Student: The target is 4-hydroxylaminobenzoate lyase from Pseudomonas putida.

Target sequence: MNKRDELIGLCIDFLAKVKDKTANANIERWLNENYGPDSETYQKISTLVIDGVAEGWAANDEISGPHYRRSRLCEPCAETFYFSITAVYMDSKGHELDNQQRTFRGDYHSHPYGELNMVIPLDEGAVLAGPLGWQGAGWTAPAPGSQHYPEVKNGALIAFFFLPAGRISYDFQAQG

Starting minibinder: NRFLSKSERELQRYERRVAKRHLRELAREIAELKRELKRSGSPEEKERIRYEIRDKLSQMKTIVEEVAKASQ

Structure prediction before any mutation:
Amino acid sequence: MNKRDELIGLCIDFLAKVKDKTANANIERWLNENYGPDSETYQKISTLVIDGVAEGWAANDEISGPHYRRSRLCEPCAETFYFSITAVYMDSKGHELDNQQRTFRGDYHSHPYGELNMVIPLDEGAVLAGPLGWQGAGWTAPAPGSQHYPEVKNGALIAFFFLPAGRISYDFQAQG
Amino acid sequence: NRFLSKSERELQRYERRVAKRHLRELAREIAELKRELKRSGSPEEKERIRYEIRDKLSQMKTIVEEVAKASQ
Repeated sequence: MNKRDELIGLCIDFLAKVKDKTANANIERWLNENYGPDSETYQKISTLVIDGVAEGWAANDEISGPHYRRSRLCEPCAETFYFSITAVYMDSKGHELDNQQRTFRGDYHSHPYGELNMVIPLDEGAVLAGPLGWQGAGWTAPAPGSQHYPEVKNGALIAFFFLPAGRISYDFQAQG
Repeated sequence: NRFLSKSERELQRYERRVAKRHLRELAREIAELKRELKRSGSPEEKERIRYEIRDKLSQMKTIVEEVAKASQ
């Protein structure tokens, strides 16, 4: 079994335990308590995801240059309990040149059915903006129908996330 | 597409179930916030509660719109 198949198998095992949970602040805390960076699940999944990015089979499609990359590893199907599985690589350092902002900001979007997102730092101190604040190694879980920018600072990280029905929408604009 | 595969039909069915669950949960949360709003005596607390209600209504609108797109 290759590394990609091993990763998907681990993801399916994880998804079986969380498939009926609603993404929200309580579930985000629960994920960080039970599947945080010291957990076997987090360590096994994050190691394979890092390997997949380095080997070019995860987060391998450039959205806007080499510092913002994405790939969907699995479309929603019965085996994944109708969750998609996606890896996104974001590097704030590519936007810190001369007149660049200190943070990288991706596209404004919504997760209509919420998101369970594993944050995997590649540089020490790299953090992703989440509903409960800046998140390093651990999880964010934006609620169904919420809208946000993915924002990264202090280096590169991978957002490795699970979406019910694979739903994400870019049809919104930030207020003000 | 008029002719969906079995797996596409199963995914649509799943999506409608998930959307309905989330809409019911948001409706319950809004009802609780409305009760809290009636009990609040503070203008600051009332305004915070009104913002929370408006945010959850926006979340419901997003879900309804996305479900409609998925049914095209």

Tutor: All structures and effects on binding described here are computational predictions, not experimental measurements.

Student: Trial 1 is Y14W, in the binder's first helix. The tyrosine rests against target Y82, P164 and A165. How does a larger ring fare?

Tutor: It ranks about level with the starting design, which remains our reference, the best so far. Tryptophan meets the same residues, so this patch seems to accept either aromatic ring.

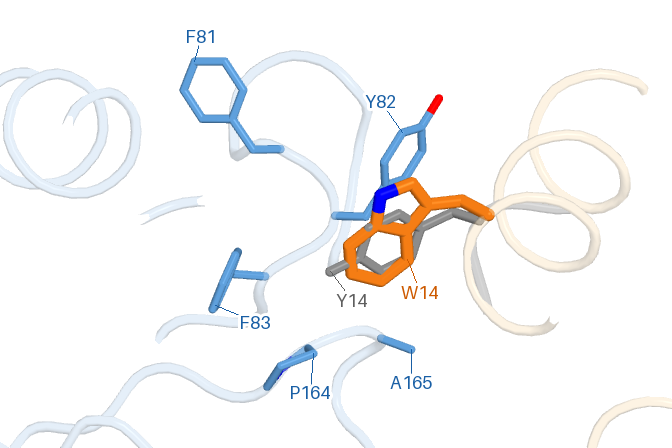
Y14W, with the old side chain in gray, the new one in orange, and target F81, Y82, F83, P164 and A165 in blue. Each close-up shows one of several predicted models, with close polar atoms joined by dashes; the text goes by what most predictions agree on, which may be fewer bonds.

Student: Trial 2 combines Y14K, E15Q and R21N. Y14 lies on that patch, and R21 grazes the target loop from K19 to T22. E15 touches target A165, hydrogen-bonds to Y113 and forms a salt bridge with R167. What happens?

Tutor: The calculation strongly disfavors the set, and the reference stays. The binder has no reliable pose, so its new contacts cannot be read. Removing both a ring and a charge pair is plausibly costly, but no single change can be blamed.

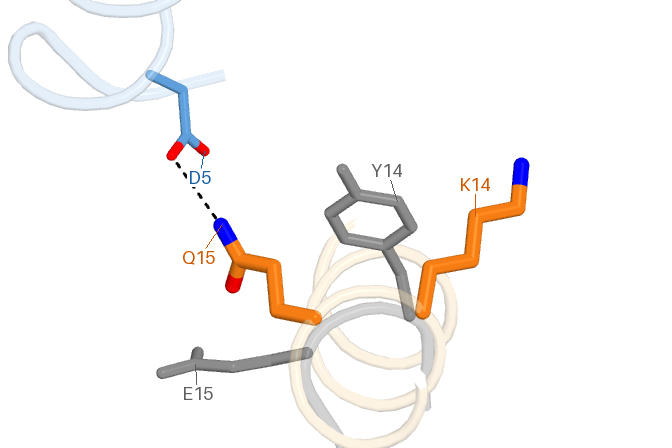
E15Q and Y14K, with the old binder laid onto the new pose and target D5 drawn.

Student: Trial 3 is T62I, in the second helix. The threonine touches target G145 and F172 and hydrogen-bonds to Q147. What does isoleucine do?

Tutor: It ranks higher and becomes the reference. I62 keeps G145 and F172 and now packs against Q147. The added nonpolar surface beside the target's phenylalanine probably outweighs the lost hydrogen bond.

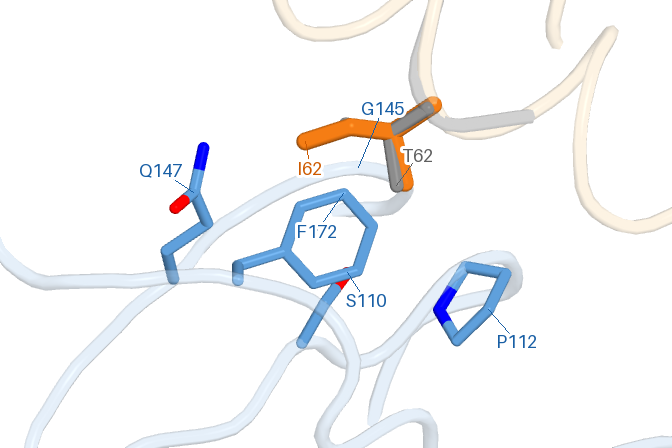
T62I among target S110, P112, G145, Q147 and F172.

Student: Trial 4 is V18L, in the first helix, where valine leans on target Y113. How does it compare?

Tutor: It ranks lower, so valine stays. Leucine keeps Y113 and also reaches target P164, while binder E10 stops packing against target Y82. These contacts do not clearly explain the drop, but they show that reaching another residue need not help.

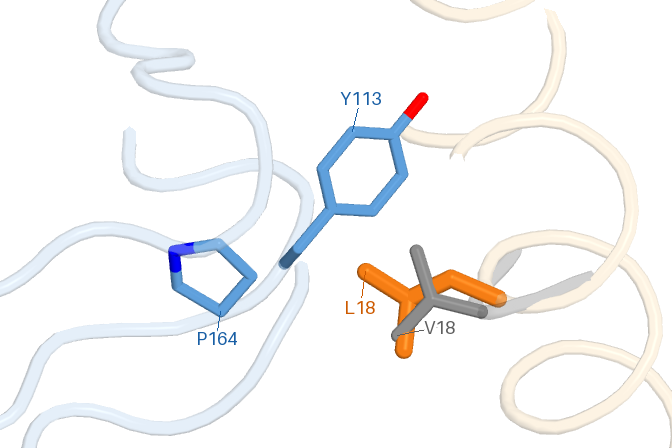
V18L beside target Y113 and P164.

Student: Trial 5 is Y14D, replacing the ring on target Y82, P164 and A165 with a short acid. What is the result?

Tutor: The design ranks far lower and is set aside. D14 retains only Y82, and the pose shifts: binder L11 leaves target P76 and Y82, while binder R17 engages Y82. Aspartate is probably too small and too polar to cover this largely nonpolar patch.

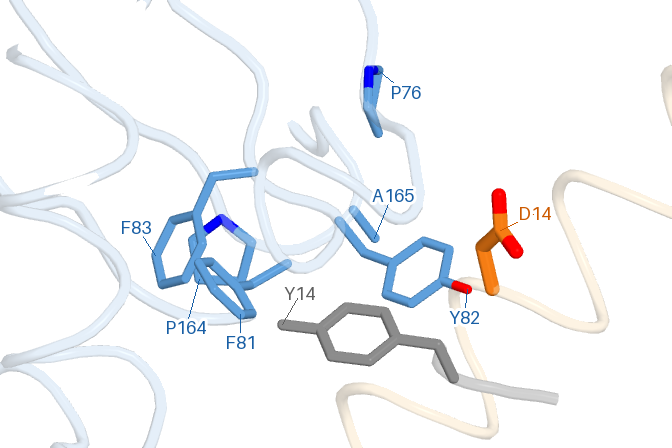
Y14D with target P76, F81, Y82, F83, P164 and A165.

Student: Trial 6 is E66M, in the second helix. The glutamate touches target P112, hydrogen-bonds to S169 and sits near the negatively charged D171. How does methionine rank?

Tutor: Slightly higher, so it joins T62I in the reference. M66 gives up the hydrogen bond and lies against target P112, Y113 and R167. Binder I62 also gains target P112, and binder I63 gains Y113. Relief of charge repulsion, along with broader packing, may explain the small gain.

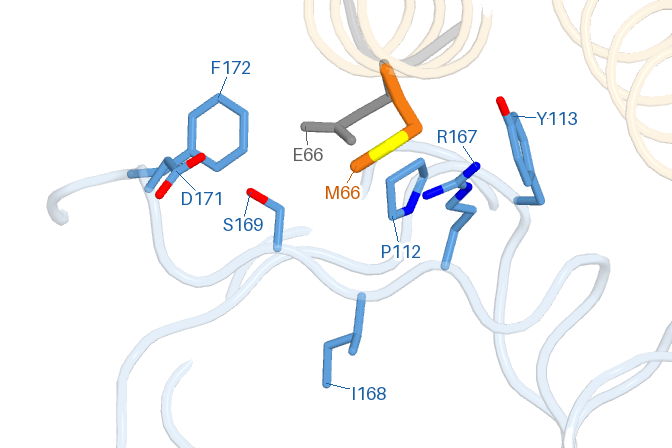
E66M near target P112, Y113, R167, S169 and D171.

Student: Trial 7 makes E10A, V18L and H22L, all in the first helix. E10 packs against and hydrogen-bonds to target Y82, V18 touches target Y113, and H22 sits among target T22, Y113 and P144. What comes of it?

Tutor: The ranking hardly moves, and the reference is kept. A10 only brushes Y82, L18 adds target P164, and L22 keeps the histidine's neighbors. The hydrogen bond from E10 looks dispensable, although opposing effects could be canceling.

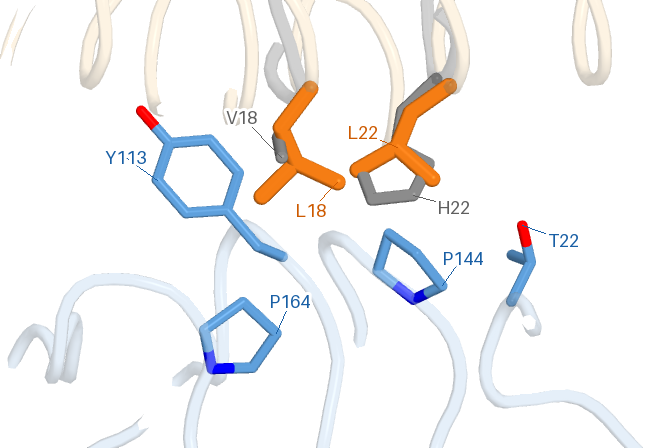
H22L and V18L with target T22, Y113, P144 and P164.

Student: Trial 8 joins H22L with E65A and M66Q. H22 has those same neighbors, E65 skims target F172, and M66 lies on target P112, Y113 and R167. How does this set do?

Tutor: It roughly ties with the reference and is not carried forward. L22 and Q66 keep their predecessors' partners, while A65 has no lasting contact with the target. The largely preserved packing may be why so little changes.

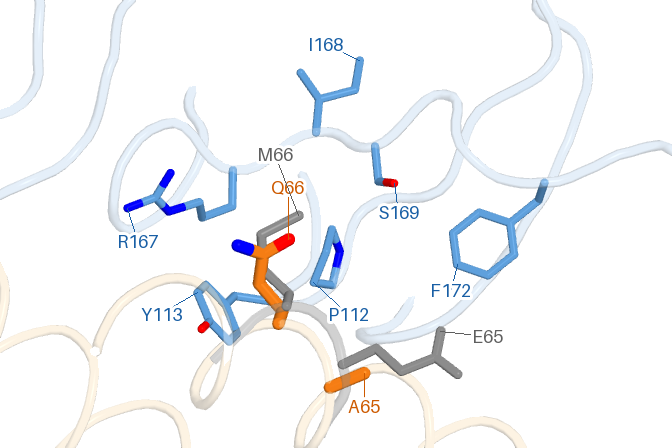
M66Q and E65A near target P112, Y113, R167, S169 and F172.

Student: Trial 9 repeats V18L, now on the reference carrying M66. The valine still touches target Y113. What is the outcome?

Tutor: This time it ranks about the same, and valine stays. Leucine again adds target P164, while binder A19 loses target Y113 and binder R21 loses its hydrogen bond to target T22. The effect seems to depend on the surrounding sequence, but in neither setting is the larger side chain favored.

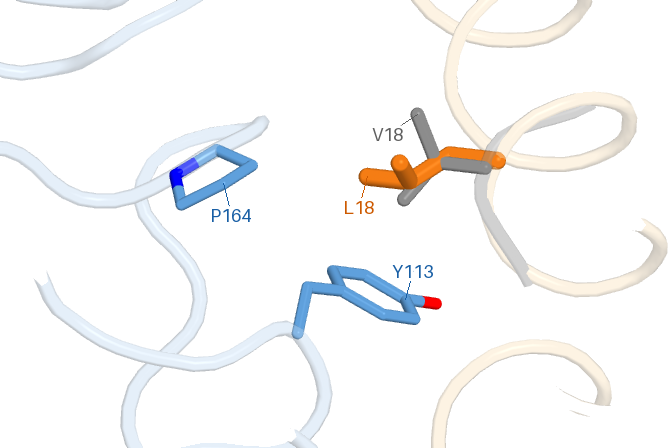
V18L next to target Y113 and P164.

Student: Trial 10 is L11I, early in the first helix. The leucine contacts target P76, Y82 and A165. Does moving the side chain's branch matter?

Tutor: The calculation has no real preference, so L11 remains. Isoleucine holds P76 and Y82 but loses A165, which suggests that this spot tolerates some variation in nonpolar shape.

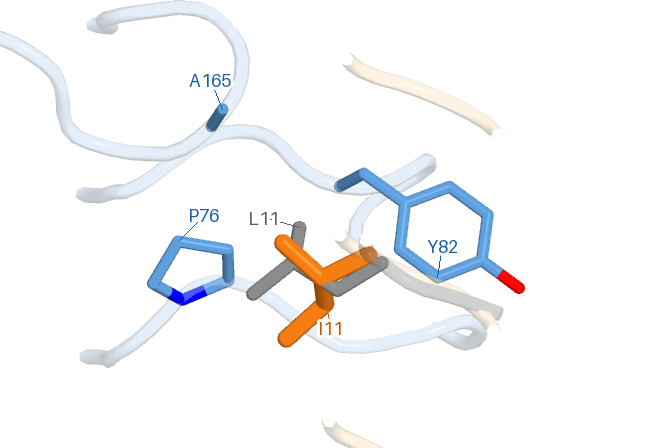
L11I with target P76, Y82 and A165.

Student: Trial 11 is H22L alone, where histidine meets target T22, Y113 and P144. Where does it rank?

Tutor: About even with the reference, which is unchanged. Leucine touches the same residues. The backbone of binder V67 gains a hydrogen bond to target Y113, while binder A19 loses Y113 and binder I63 loses P144. Filling this space probably matters more than having histidine's polar ring.

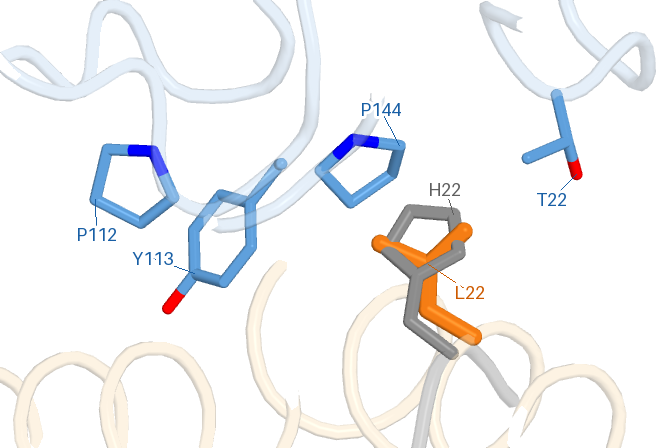
H22L among target T22, P112, Y113 and P144.

Student: Trial 12 combines Y14R, V18L and V67Y. Y14 covers target Y82, P164 and A165. V18 rests on target Y113, which V67 just reaches from the second helix. What does the calculation say?

Tutor: It disfavors the combination, so none of it is kept. R14 contacts only Y82, L18 stays on Y113, and Y67 still only grazes Y113 despite its size. Poorer coverage of P164 and A165 may contribute, though this trial cannot separate the changes.

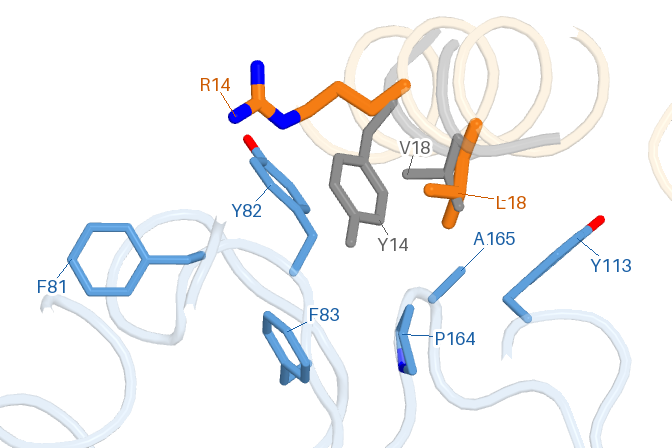
Y14R and V18L with target Y82, Y113, P164 and A165.

Student: Trial 13 is M66Q by itself. Methionine lies against target P112, Y113 and R167. How does a polar amide compare?

Tutor: The two rank about equally, and methionine stays. Glutamine makes the same contacts. Because it resembles glutamate without the charge, the earlier slight gain probably owes more to removing a negative charge near target D171 than to anything peculiar to methionine.

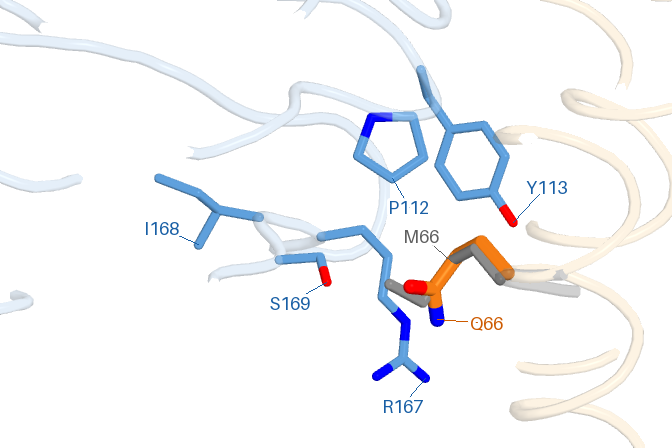
M66Q beside target P112, Y113, R167, I168 and S169.

Student: Trial 14 makes R21N, E25Q and I62H. R21 and E25, in the first helix, both hydrogen-bond to target T22. I62 nestles among target S110, P112, G145, Q147 and F172. What follows?

Tutor: This design ranks lower, and the reference stands. N21 and Q25 make no stable contact with the target, and H62 keeps only F172. Binder K69 also loses its salt bridge to target D171. The lost polar bonds, the reduced packing or both could be responsible.

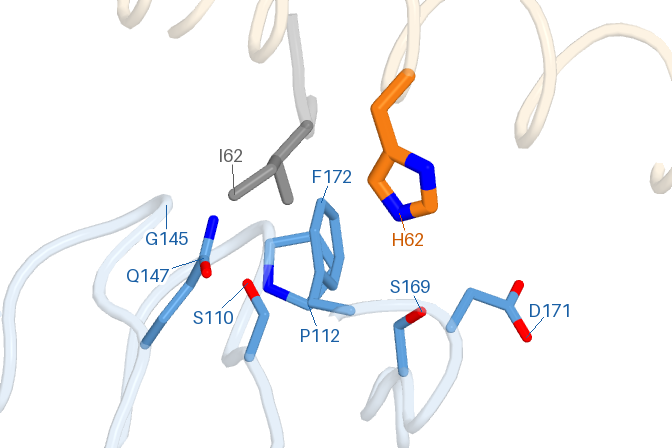
I62H with target S110, P112, G145, Q147, D171 and F172.

Student: Trial 15 is Y14R alone, again replacing the ring on target Y82, P164 and A165. How does it fare?

Tutor: It ranks far lower and is dropped. No dependable pose emerges, so contacts cannot explain why it falls further than the earlier combination containing it. With tryptophan tolerated and aspartate also strongly disfavored, the likely preference is for a broad aromatic surface over a charge of either sign.

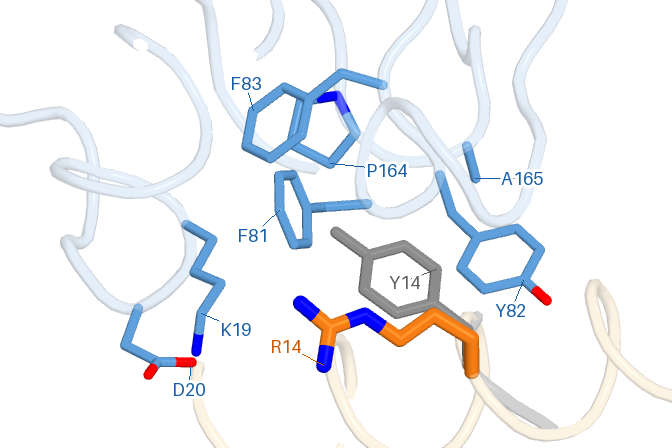
Y14R with target K19, D20, Y82, P164 and A165.

Student: Trial 16 combines E10A, H22L and L26K in the first helix. E10 touches and hydrogen-bonds to target Y82, H22 meets target T22, Y113 and P144, and L26 has no consistent contact with the target. What is the result?

Tutor: The calculation favors it, and all three changes enter the reference. A10 only brushes Y82, L22 keeps the histidine's partners, and K26 lies against target P144 and hydrogen-bonds to its backbone. Lysine suits that role, with a long carbon chain for packing and an amine that can reach a backbone carbonyl. Since E10A and H22L appeared earlier without a gain, this new contact is a plausible reason, but L26K is never tried alone, so the credit belongs to the set.

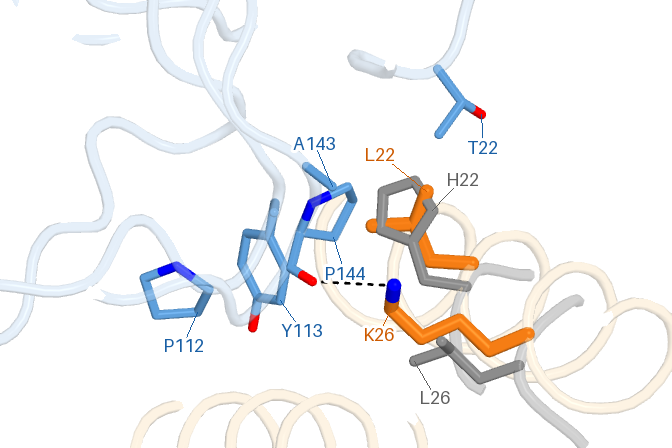
H22L and L26K with target T22, P112, Y113, A143 and P144.

Student: Which design is best overall?

Tutor: That one, carrying E10A, H22L, L26K, T62I and E66M. It ranks far higher than the starting design, and its interface is predicted with confidence.

Final sequence: NRFLSKSERALQRYERRVAKRLLREKAREIAELKRELKRSGSPEEKERIRYEIRDKLSQMKIIVEMVAKASQ

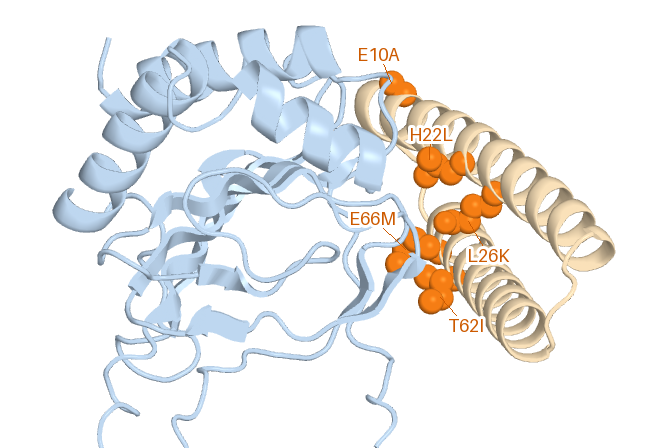
The whole final complex, with the target in pale blue, the binder in pale orange and the side chains that differ from the start as orange spheres.

Student: So what does this target want from a binder?

Tutor: On the binder's first helix, the predictions favor an aromatic ring at position 14, over target Y82, P164 and A165. Around it, leucine or isoleucine serves at 11, valine is enough at 18, and histidine or leucine fits at 22. Binder E15 bonds with target Y113 and R167, and binder R21 and E25 with target T22, though their individual worth is untested. Lysine at 26, reaching target P144, is favored in the company of binder A10 and L22.

On the second helix, they favor isoleucine at 62, against target P112, G145, Q147 and F172, and more mildly a long, uncharged side chain at 66, such as methionine or glutamine. Binder I63 adds packing against target Y113 and P144, and binder K69 pairs with target D171.

Above all, the predictions argue against a charged residue at binder position 14. They also give reason to avoid an acid at 66, extra bulk at 18, and giving up the packing at 62 together with the hydrogen bonds to target T22.